# Mutating an antibody Fv against PRTRC system protein C

The target was PRTRC system protein C from Acidithiobacillus, possibly a single domain of it.

Target sequence (residues unprefixed): MQEAMQMKFMYNGVELPAPEGATPAQVKDDLAAAFYPELNTAEIRGPRIEGNTMVYEFVRAAGTKGKGGH

Starting Fv (heavy chain H: and light chain L:, each numbered sequentially): VH: QVQLVQSGGEVKKPGASVKVSCKASGYTLTSGVVSWVRQAPGQGLEWMGWIFLASRFAKYAQKVQGRVSMTIDTHTSTANMELRSLRSDDTAVYYCAKIVTVRDEDGETKRYLVWGQGTTVTVSS VL: DVVMTQSPLSLPVTLGQPASISCRSSQSFSREEELAHFSWFQQRPGQSPRRLIYKNKPENSGVPDRFSGSGSGTDFTLKISRVEAEDVGVYYCMQESPQLFTFGGGTKVEIK

Predicted starting complex, target first:
């Protein structure tokens, strides 16, 4: 049995779309431009391994309380 | 000035396919989504799906899943939507839409949704 | 599946008077839906739709001050403080997330 690692993207505890073959940076750029402009300055943390899944998390910079760009 | 310019109207027979193009003018399609929305005559707006521009992933509404493909051609800054196995209830105006982010002369970022002019697709025997 | 229910379906208005349109989501707000966003659209006769309100705030596209949005959870309201002739058209609410976009059925605003 051969297992392919899956990818999972999290933001604020919520799972977001996980395109096959995309980099975490590409996914962040698309999400920022389309849905969450605050992700433009977010860090990409991970991966951490959960079973057969690589989990990446988008995290806003520490110490900032402001809204994302507008 | 940013515009989304769509291809011209089409008349198709049931079972055929249609491809609607959506070209960005004054803007380069690099990241975000292009959304596709349709409106049957006398009806409301219906979301069909979107495509991520950088990662090229598409998400489709369940009603059209399996019959629709959304793609992007970065060389021409053109998004395309193809709907296959057309039925009479696919008769509608098809719109593309994209959030654009521009900076004005004062350096302020403006973020707003731009719509294409619409493409009428008529499916009739 | 999410259903967005608008009320009223048809709204005859008097020029210069306020108008209000309601929209209700069929789903309770969940953690995943805390990242969902709510919008109001205007479609004038014969035109493409235009977003007026996003996340209860006017769009950065020259939306007149007479339009305002409010609400949270499952209940949202679009208000026009003083209706003008150019406000005739159909208004749609929409809830969006990366997983799904859902439009309301529309509210037709016309001058009586």
């Amino acid at each position: 049995m051969q297992e392919a690692m899956q990818m999972k993207f999290m933001y604020n505890g919520v799972e977001l779309p996980a395109p096959e073959g995309a980099t975490p940076a590409q996914v962040k750029d698309d999400l920022a431009a389309a849905f969450y402009p605050e992700l433009n300055t977010a860090e990409i943390r991970g991966p951490r391994i959960e079973g057969n899944t690589m989990v990446y998390e988008f995290v806003r910079a520490a110490g900032t309380k402001g809204k994302g760009g507008h | 000035q940013v515009q989304l310019v769509q291809s011209g109207g089409e008349v198709k027979k049931p079972g055929a396919s249609v491809k609607v193009s959506c070209k960005a003018s004054g803007y380069t399609l690099t990241s975000g989504v292009v959304s596709w929305v349709r409106q049957a005559p006398g009806q409301g707006l219906e979301w069909m799906g979107w495509i991520f521009l950088a990662s090229r992933f598409a998400k489709y509404a369940q009603k059209v899943q399996g019959r629709v493909s959304m793609t992007i051609d970065t060389h021409t800054s053109t998004a395309n939507m193809e709907l296959r196995s057309l039925r009479s209830d696919d008769t509608a105006v098809y719109y593309c839409a994209k959030i654009v982010t521009v900076r004005d002369e004062d350096g302020e970022t403006k973020r707003y949704l731009v719509w294409g002019q619409g493409t009428t697709v008529t499916v009739s025997s | 599946d999410v259903v967005m229910t608008q009320s009223p379906l048809s709204l005859p208005v008097t020029l210069g008077q306020p108008a209000s349109i309601s929209c209700r989501s069929s789903q309770s707000f969940s953690r995943e839906e805390e990242l969902a966003h709510f919008s109001w659209f205007q479609q004038r006769p014969g035109q493409s739709p235009r977003r007026l309100i996003y996340k209860n705030k006017p769009e950065n596209s020259g939306v007149p001050d007479r339009f305002s949005g409010s609400g949270s959870g499952t209940d949202f309201t679009l208000k026009i403080s003083r209706v003008e002739a150019e406000d005739v058209g159909v208004y749609y609410c929409m809830q969006e997330s990366p997983q799904l976009f859902t439009f309301g059925g529309g509210t037709k605003v016309e001058i009586k």

All structures and binding effects here were computed, and only experiments could confirm them.

## Trial 1: H:G32S, H:F57H, L:P98R

H:Gly32 made a backbone hydrogen bond to Asp30, H:Phe57 lay against Pro17 and Pro19, and L:Pro98 touched Pro17, Phe35 and Tyr36. The variant scored far below the starting design, which remained the parent. Serine lost the bond, histidine kept only Pro19, and arginine found no lasting partner. Polar groups probably suited those nonpolar rings poorly.

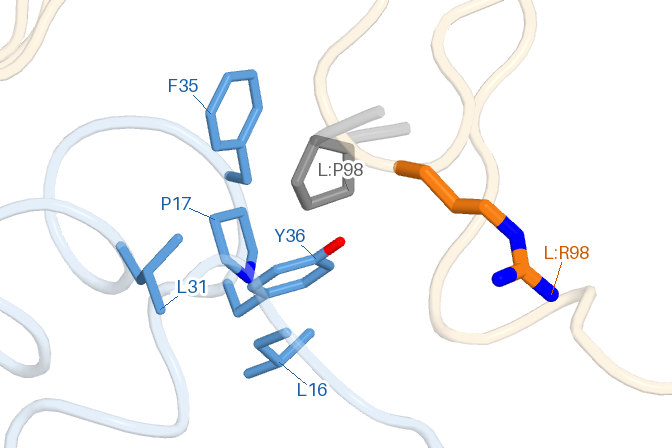
L:P98R near Pro17, Phe35 and Tyr36, with the old side chain gray, the new one orange and target residues blue. Each close-up shows one of several predicted models, with close polar atoms joined by dashes; only those that persist from model to model count as bonds in the text.

## Trial 2: H:S31K, H:S55A, L:E33M

H:Ser31 touched Asp29, H:Ser55 touched Pro19 and bonded to Asp30 through backbone and side chain, and L:Glu33 had no persistent contact. These mutations were predicted to stabilize the complex and were carried forward. Lysine added Ala33, alanine kept only the backbone bond, and methionine stayed unengaged. Added positive charge may have suited the acidic target, though H:Leu53 lost its Asp30 bond.

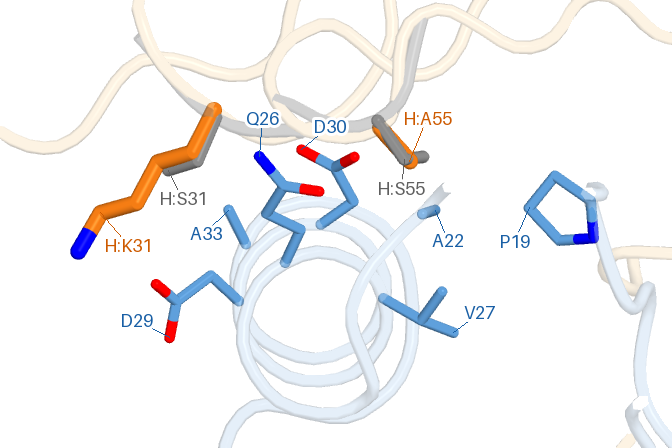
H:S55A and H:S31K near Pro19, Asp29, Asp30 and Ala33.

## Trial 3: H:K31S, H:A54S, H:F57L

H:Lys31 rested on Asp29 and Ala33, H:Ala54 touched Gln26 and backbone-bonded to Asp30, and H:Phe57 covered Pro17 and Pro19. Scoring above the parent, this variant replaced it. The restored H:Ser31 only grazed the target, and H:Ser54 kept the bond. Leucine reached Pro19, Gly21 and Ala22 while H:Phe52 took up both prolines, suggesting a better fit along this loop.

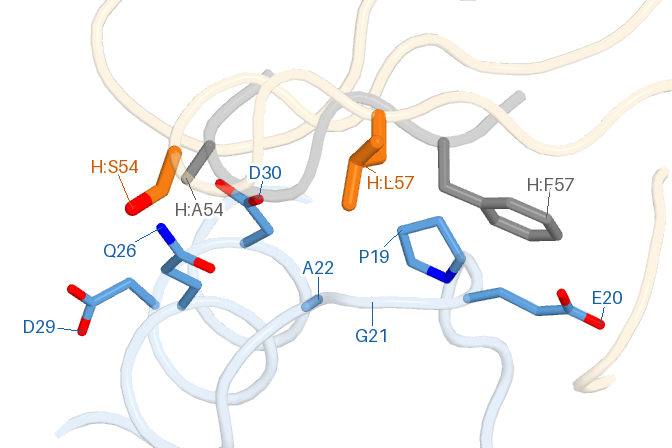
H:F57L and H:A54S near Pro19, Gly21, Ala22 and Asp30.

## Trial 4: H:L57H, H:A58M

H:Leu57 spanned Pro19, Gly21 and Ala22, while H:Ala58 brushed Pro19. The pair was predicted to destabilize the complex and was dropped. Histidine again held only Pro19, and methionine engaged nothing. A flat, polar ring probably followed the loop less well than leucine.

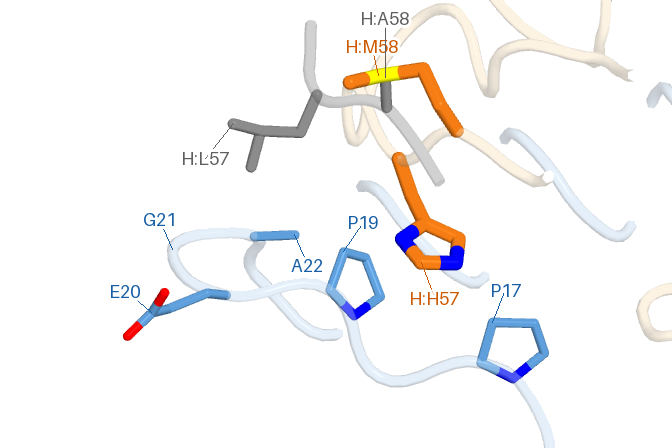
H:L57H and H:A58M near Pro19, Gly21 and Ala22.

## Trial 5: H:V33A, H:F52L, H:T101M

H:Val33 sat against Ala34 and Phe35, H:Phe52 bridged Pro17, Pro19 and Asp30, and H:Thr101 had no regular partner. The result fell far below the parent. Alanine scarcely reached Ala34, leucine retained only Asp30, and methionine added no contact. Shrinking two central side chains likely left the interface underfilled.

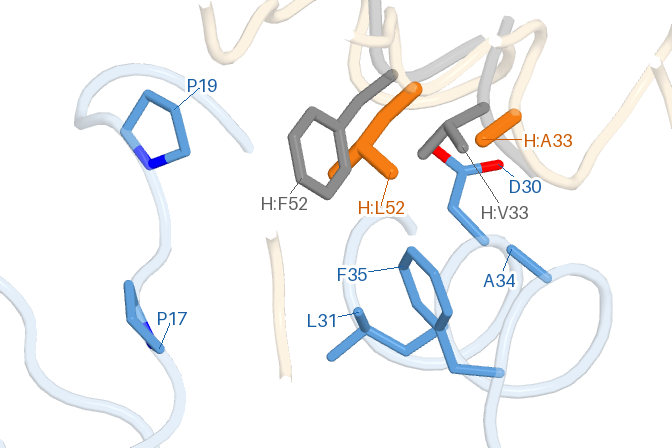
H:F52L and H:V33A near Pro17, Pro19, Asp30, Ala34 and Phe35.

## Trial 6: H:T101H, L:F101L

H:Thr101 in CDR-H3 was unengaged, whereas L:Phe101 in CDR-L3 leaned on Phe35. Together the mutations were predicted to stabilize the complex, giving a new parent. Histidine hydrogen-bonded to the Ala33 backbone, apparently reaching where threonine could not. Leucine let go of Phe35, but L:Glu96 picked it up, and H:Phe52 gained Ala18. Neither mutation was tried alone.

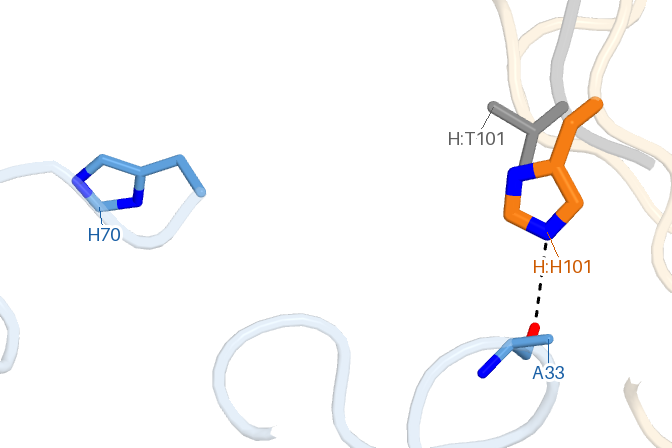
H:T101H near Ala33 and His70.

## Trial 7: H:F52L, H:S54R, H:A55R

H:Phe52 covered Pro17 through Pro19 and Asp30. H:Ser54 and H:Ala55 both touched Gln26 and backbone-bonded to Asp30, with serine also bonding through its hydroxyl. The prediction was a strongly destabilized complex. Both arginines formed salt bridges to Asp30, but its backbone bonds from H:32, H:53, H:54 and H:55 vanished, and leucine held only Pro19. Charge pairing seemingly could not replace that close fit.

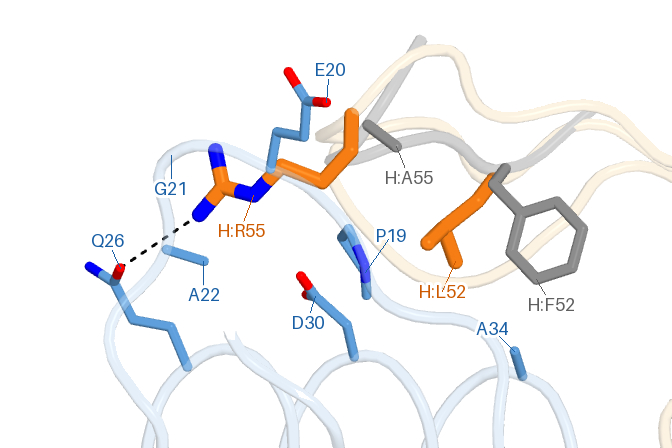
H:A55R and H:F52L near Pro19, Gln26 and Asp30, with the old binder superposed on the new pose.

## Trial 8: H:G32P, H:F52I, H:L57I

H:Gly32 bonded to Asp30, H:Phe52 joined that residue to the proline loop, and H:Leu57 lay along Pro19, Gly21 and Ala22. This combination scored far below the parent. Proline, which lacks an amide hydrogen, touched Ala33 and Ala34 but lost the bond. H:Ile52 kept only Asp30 and H:Ile57 only Pro19, suggesting that shape mattered as well as hydrophobicity.

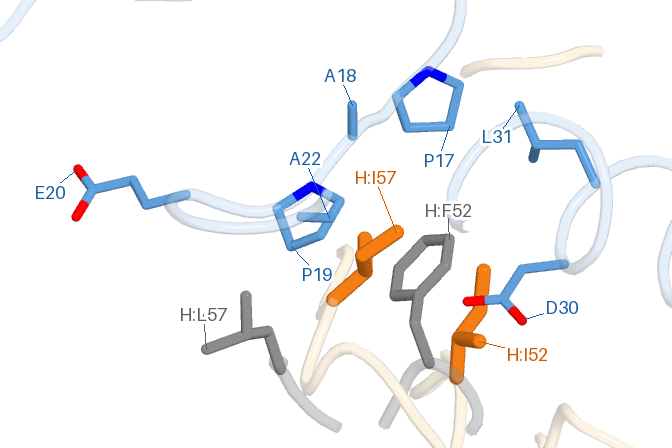
H:F52I and H:L57I near Pro17, Pro19, Ala22 and Asp30.

## Trial 9: H:S54Y, H:H101N, L:Q99S

H:Ser54 bonded to Asp30, H:His101 to the Ala33 backbone, and L:Gln99 to the backbone of Glu15 and Leu16 while touching Pro17. Changing them was predicted to destabilize the complex greatly. Tyrosine gained Asp29 but lost the side-chain bond to Asp30. Asparagine and serine made none of their predecessors' bonds, probably being too short.

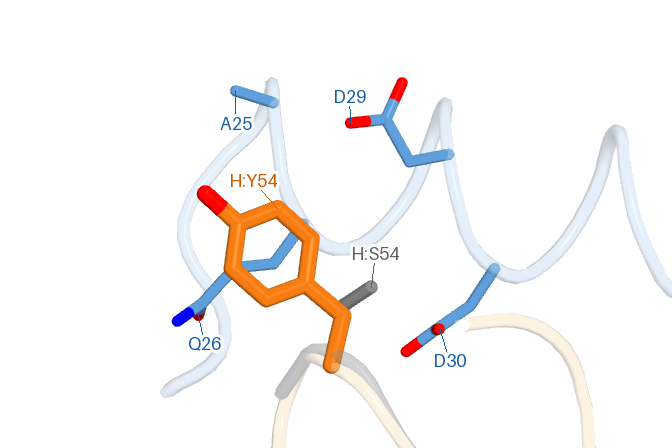
H:S54Y near Gln26, Asp29 and Asp30.

## Trial 10: H:A55R, H:A58R, H:K59I

H:Ala55 touched Gln26 and bonded to Asp30, while H:Ala58 and H:Lys59 skimmed the proline loop. The variant landed far below the parent. Isoleucine reached Pro17, but neither arginine settled on the target, and H:Gly32 lost Asp30. As in trial 7, bulk at H:55 may have disrupted the aspartate's site.

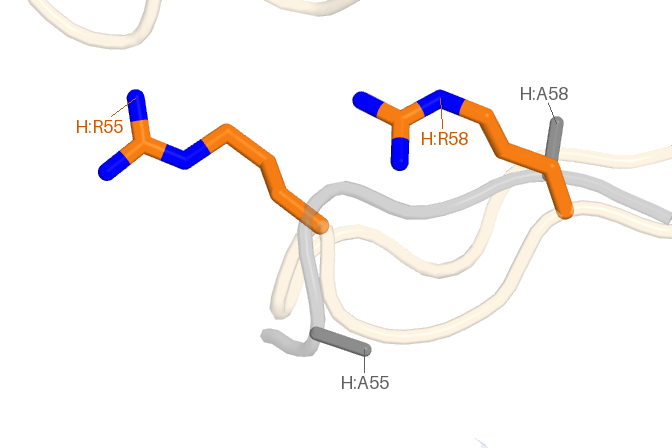
H:A55R and H:A58R, with the old binder superposed on the new pose and no target residue close enough to draw.

## Trial 11: H:G32L, H:L53P, H:L57Y

H:Gly32 and H:Leu53 made backbone bonds to Asp30, and H:Leu57 rested on Pro19, Gly21 and Ala22. The mutant scored far below the parent. Its placement was too uncertain to assign contacts, although proline at H:53 could not have donated a backbone hydrogen bond.

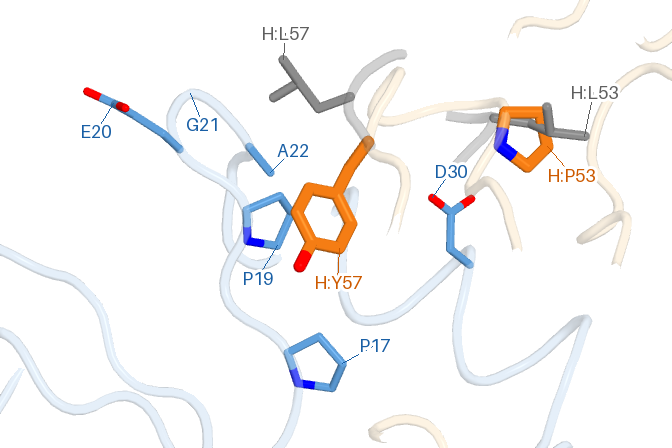
H:L57Y and H:L53P near Pro19, Ala22 and Asp30.

## Trial 12: H:G32R, L:L35I

H:Gly32 held Asp30, while L:Leu35 nestled among Tyr11, Val14 and Tyr36 and backbone-bonded to Tyr36. Strong destabilization was predicted. No reliable binding mode emerged, so crowding by arginine and misfit of the β-branched isoleucine remained conjectures.

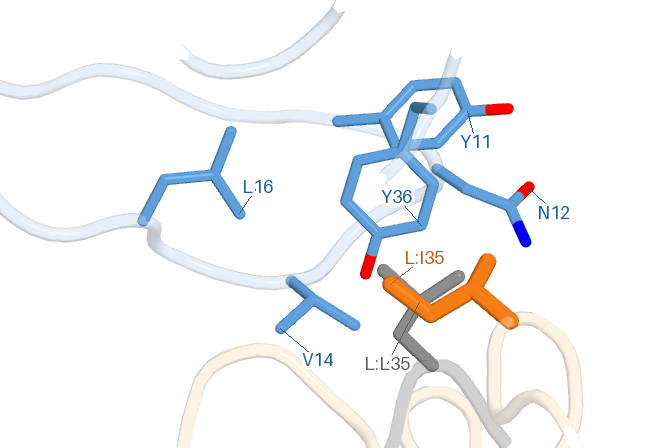
L:L35I near Tyr11, Val14 and Tyr36.

## Trial 13: H:G32N, H:V33L, H:K59V

H:Gly32 bonded to Asp30, H:Val33 touched Ala34 and Phe35, and H:Lys59 grazed Pro17 through Pro19. This set scored far below the parent. Yet asparagine kept the bond and added Ala33 and Ala34, and leucine kept valine's partners. H:Val59 was unengaged and H:Phe52 traded Ala18 for Leu31, changes that hardly explained so large a drop.

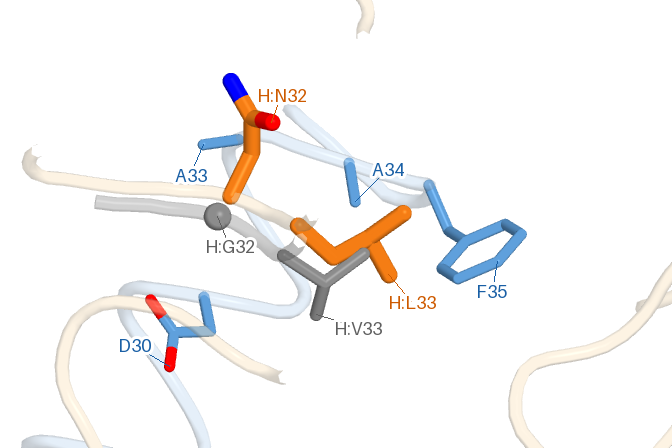
H:G32N and H:V33L near Asp30, Ala33, Ala34 and Phe35.

## Trial 14: H:L53R, H:S54Y, L:E32D

H:Leu53 and H:Ser54 bonded to Asp30, and L:Glu32 touched Val14. The complex was predicted to be much less stable. Arginine made only glancing contact with Asp30, tyrosine again lacked serine's side-chain bond, and the shorter aspartate lost Val14. Weaker hydrogen bonding around Asp30 plausibly contributed.

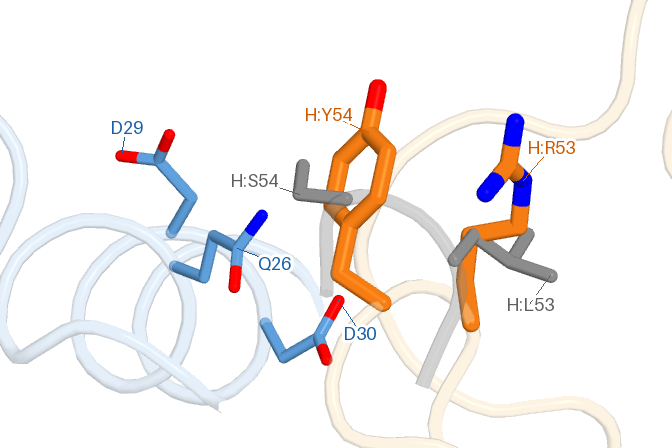
H:S54Y and H:L53R near Gln26, Asp29 and Asp30.

## Trial 15: H:G32D, H:R111A, L:R31I

H:Gly32 bonded to Asp30, H:Arg111 brushed Pro37 and His70, and L:Arg31 bonded to the Asn12 backbone. The variant scored far below the parent. Aspartate preserved the backbone bond, but alanine and isoleucine contacted nothing consistently. Adding a carboxylate beside Asp30 while removing two arginines probably worsened the electrostatics.

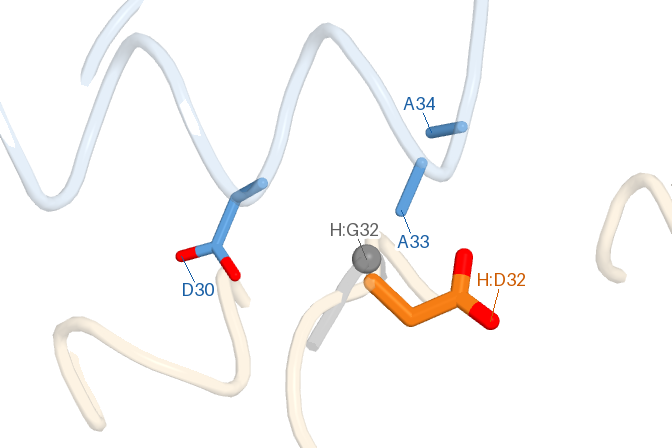
H:G32D near Asp30, Ala33 and Ala34.

## Trial 16: H:G32N, H:L57F, H:A58M

H:Gly32 bonded to Asp30, H:Leu57 followed Pro19 to Ala22, and H:Ala58 skimmed Pro19. These mutations were predicted to destabilize the complex severely. The model could not place the variant with confidence, leaving the cause open, but every variant that replaced H:Gly32 had fared poorly.

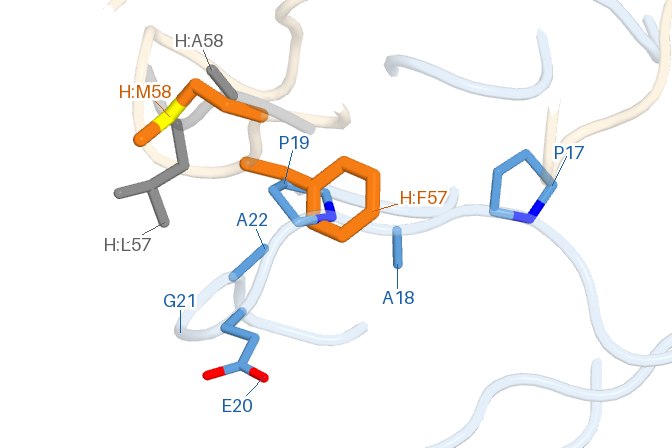
H:L57F and H:A58M near Pro19, Gly21 and Ala22, with the variant superposed on the parent's pose.

## The resulting design

The best design came from trial 6 and scored far above the start, with a confidently predicted interface. It carried H:A54S, H:S55A, H:F57L, H:T101H, L:E33M and L:F101L.

Final sequence: VH: QVQLVQSGGEVKKPGASVKVSCKASGYTLTSGVVSWVRQAPGQGLEWMGWIFLSARLAKYAQKVQGRVSMTIDTHTSTANMELRSLRSDDTAVYYCAKIVHVRDEDGETKRYLVWGQGTTVTVSS VL: DVVMTQSPLSLPVTLGQPASISCRSSQSFSREMELAHFSWFQQRPGQSPRRLIYKNKPENSGVPDRFSGSGSGTDFTLKISRVEAEDVGVYYCMQESPQLLTFGGGTKVEIK

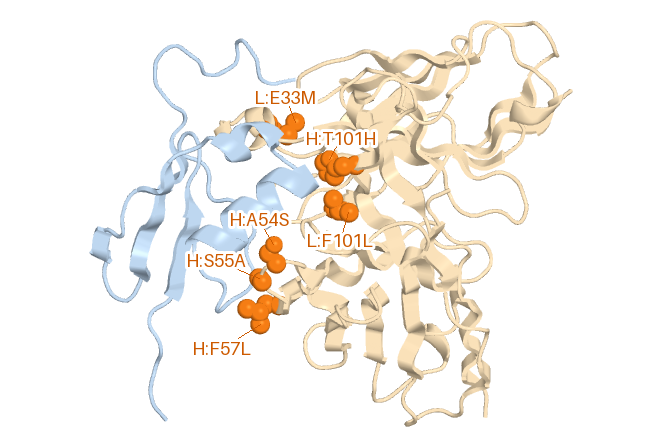
The final complex, with the target pale blue, the binder pale orange and side chains that differ from the start as orange spheres.

## What the target wanted from a binder

Mutations always came in groups, so individual preferences were inferred. The predictions favored surrounding Asp30 with backbone hydrogen bonds from H:32 and H:53 to H:55, using glycine at H:32 and small residues at H:54 and H:55, where H:Ser54 added a hydroxyl bond.

The nonpolar surfaces favored well-matched shapes: aromatic H:Trp50 and H:Phe52 on the proline loop, H:Leu57 along Pro19 to Ala22, H:Val33 on Ala34 and Phe35, and L:Leu35 among Tyr11, Val14 and Tyr36. Exposed target backbone suited polar side chains with enough reach, namely H:His101, L:Gln99 and L:Arg31.

The predictions argued against any side chain at H:32, bulk at H:54 or H:55 even when it offered a salt bridge, aliphatic replacements for H:Phe52, rings or β-branching at H:57, and shortening the residues that reached the target's backbone.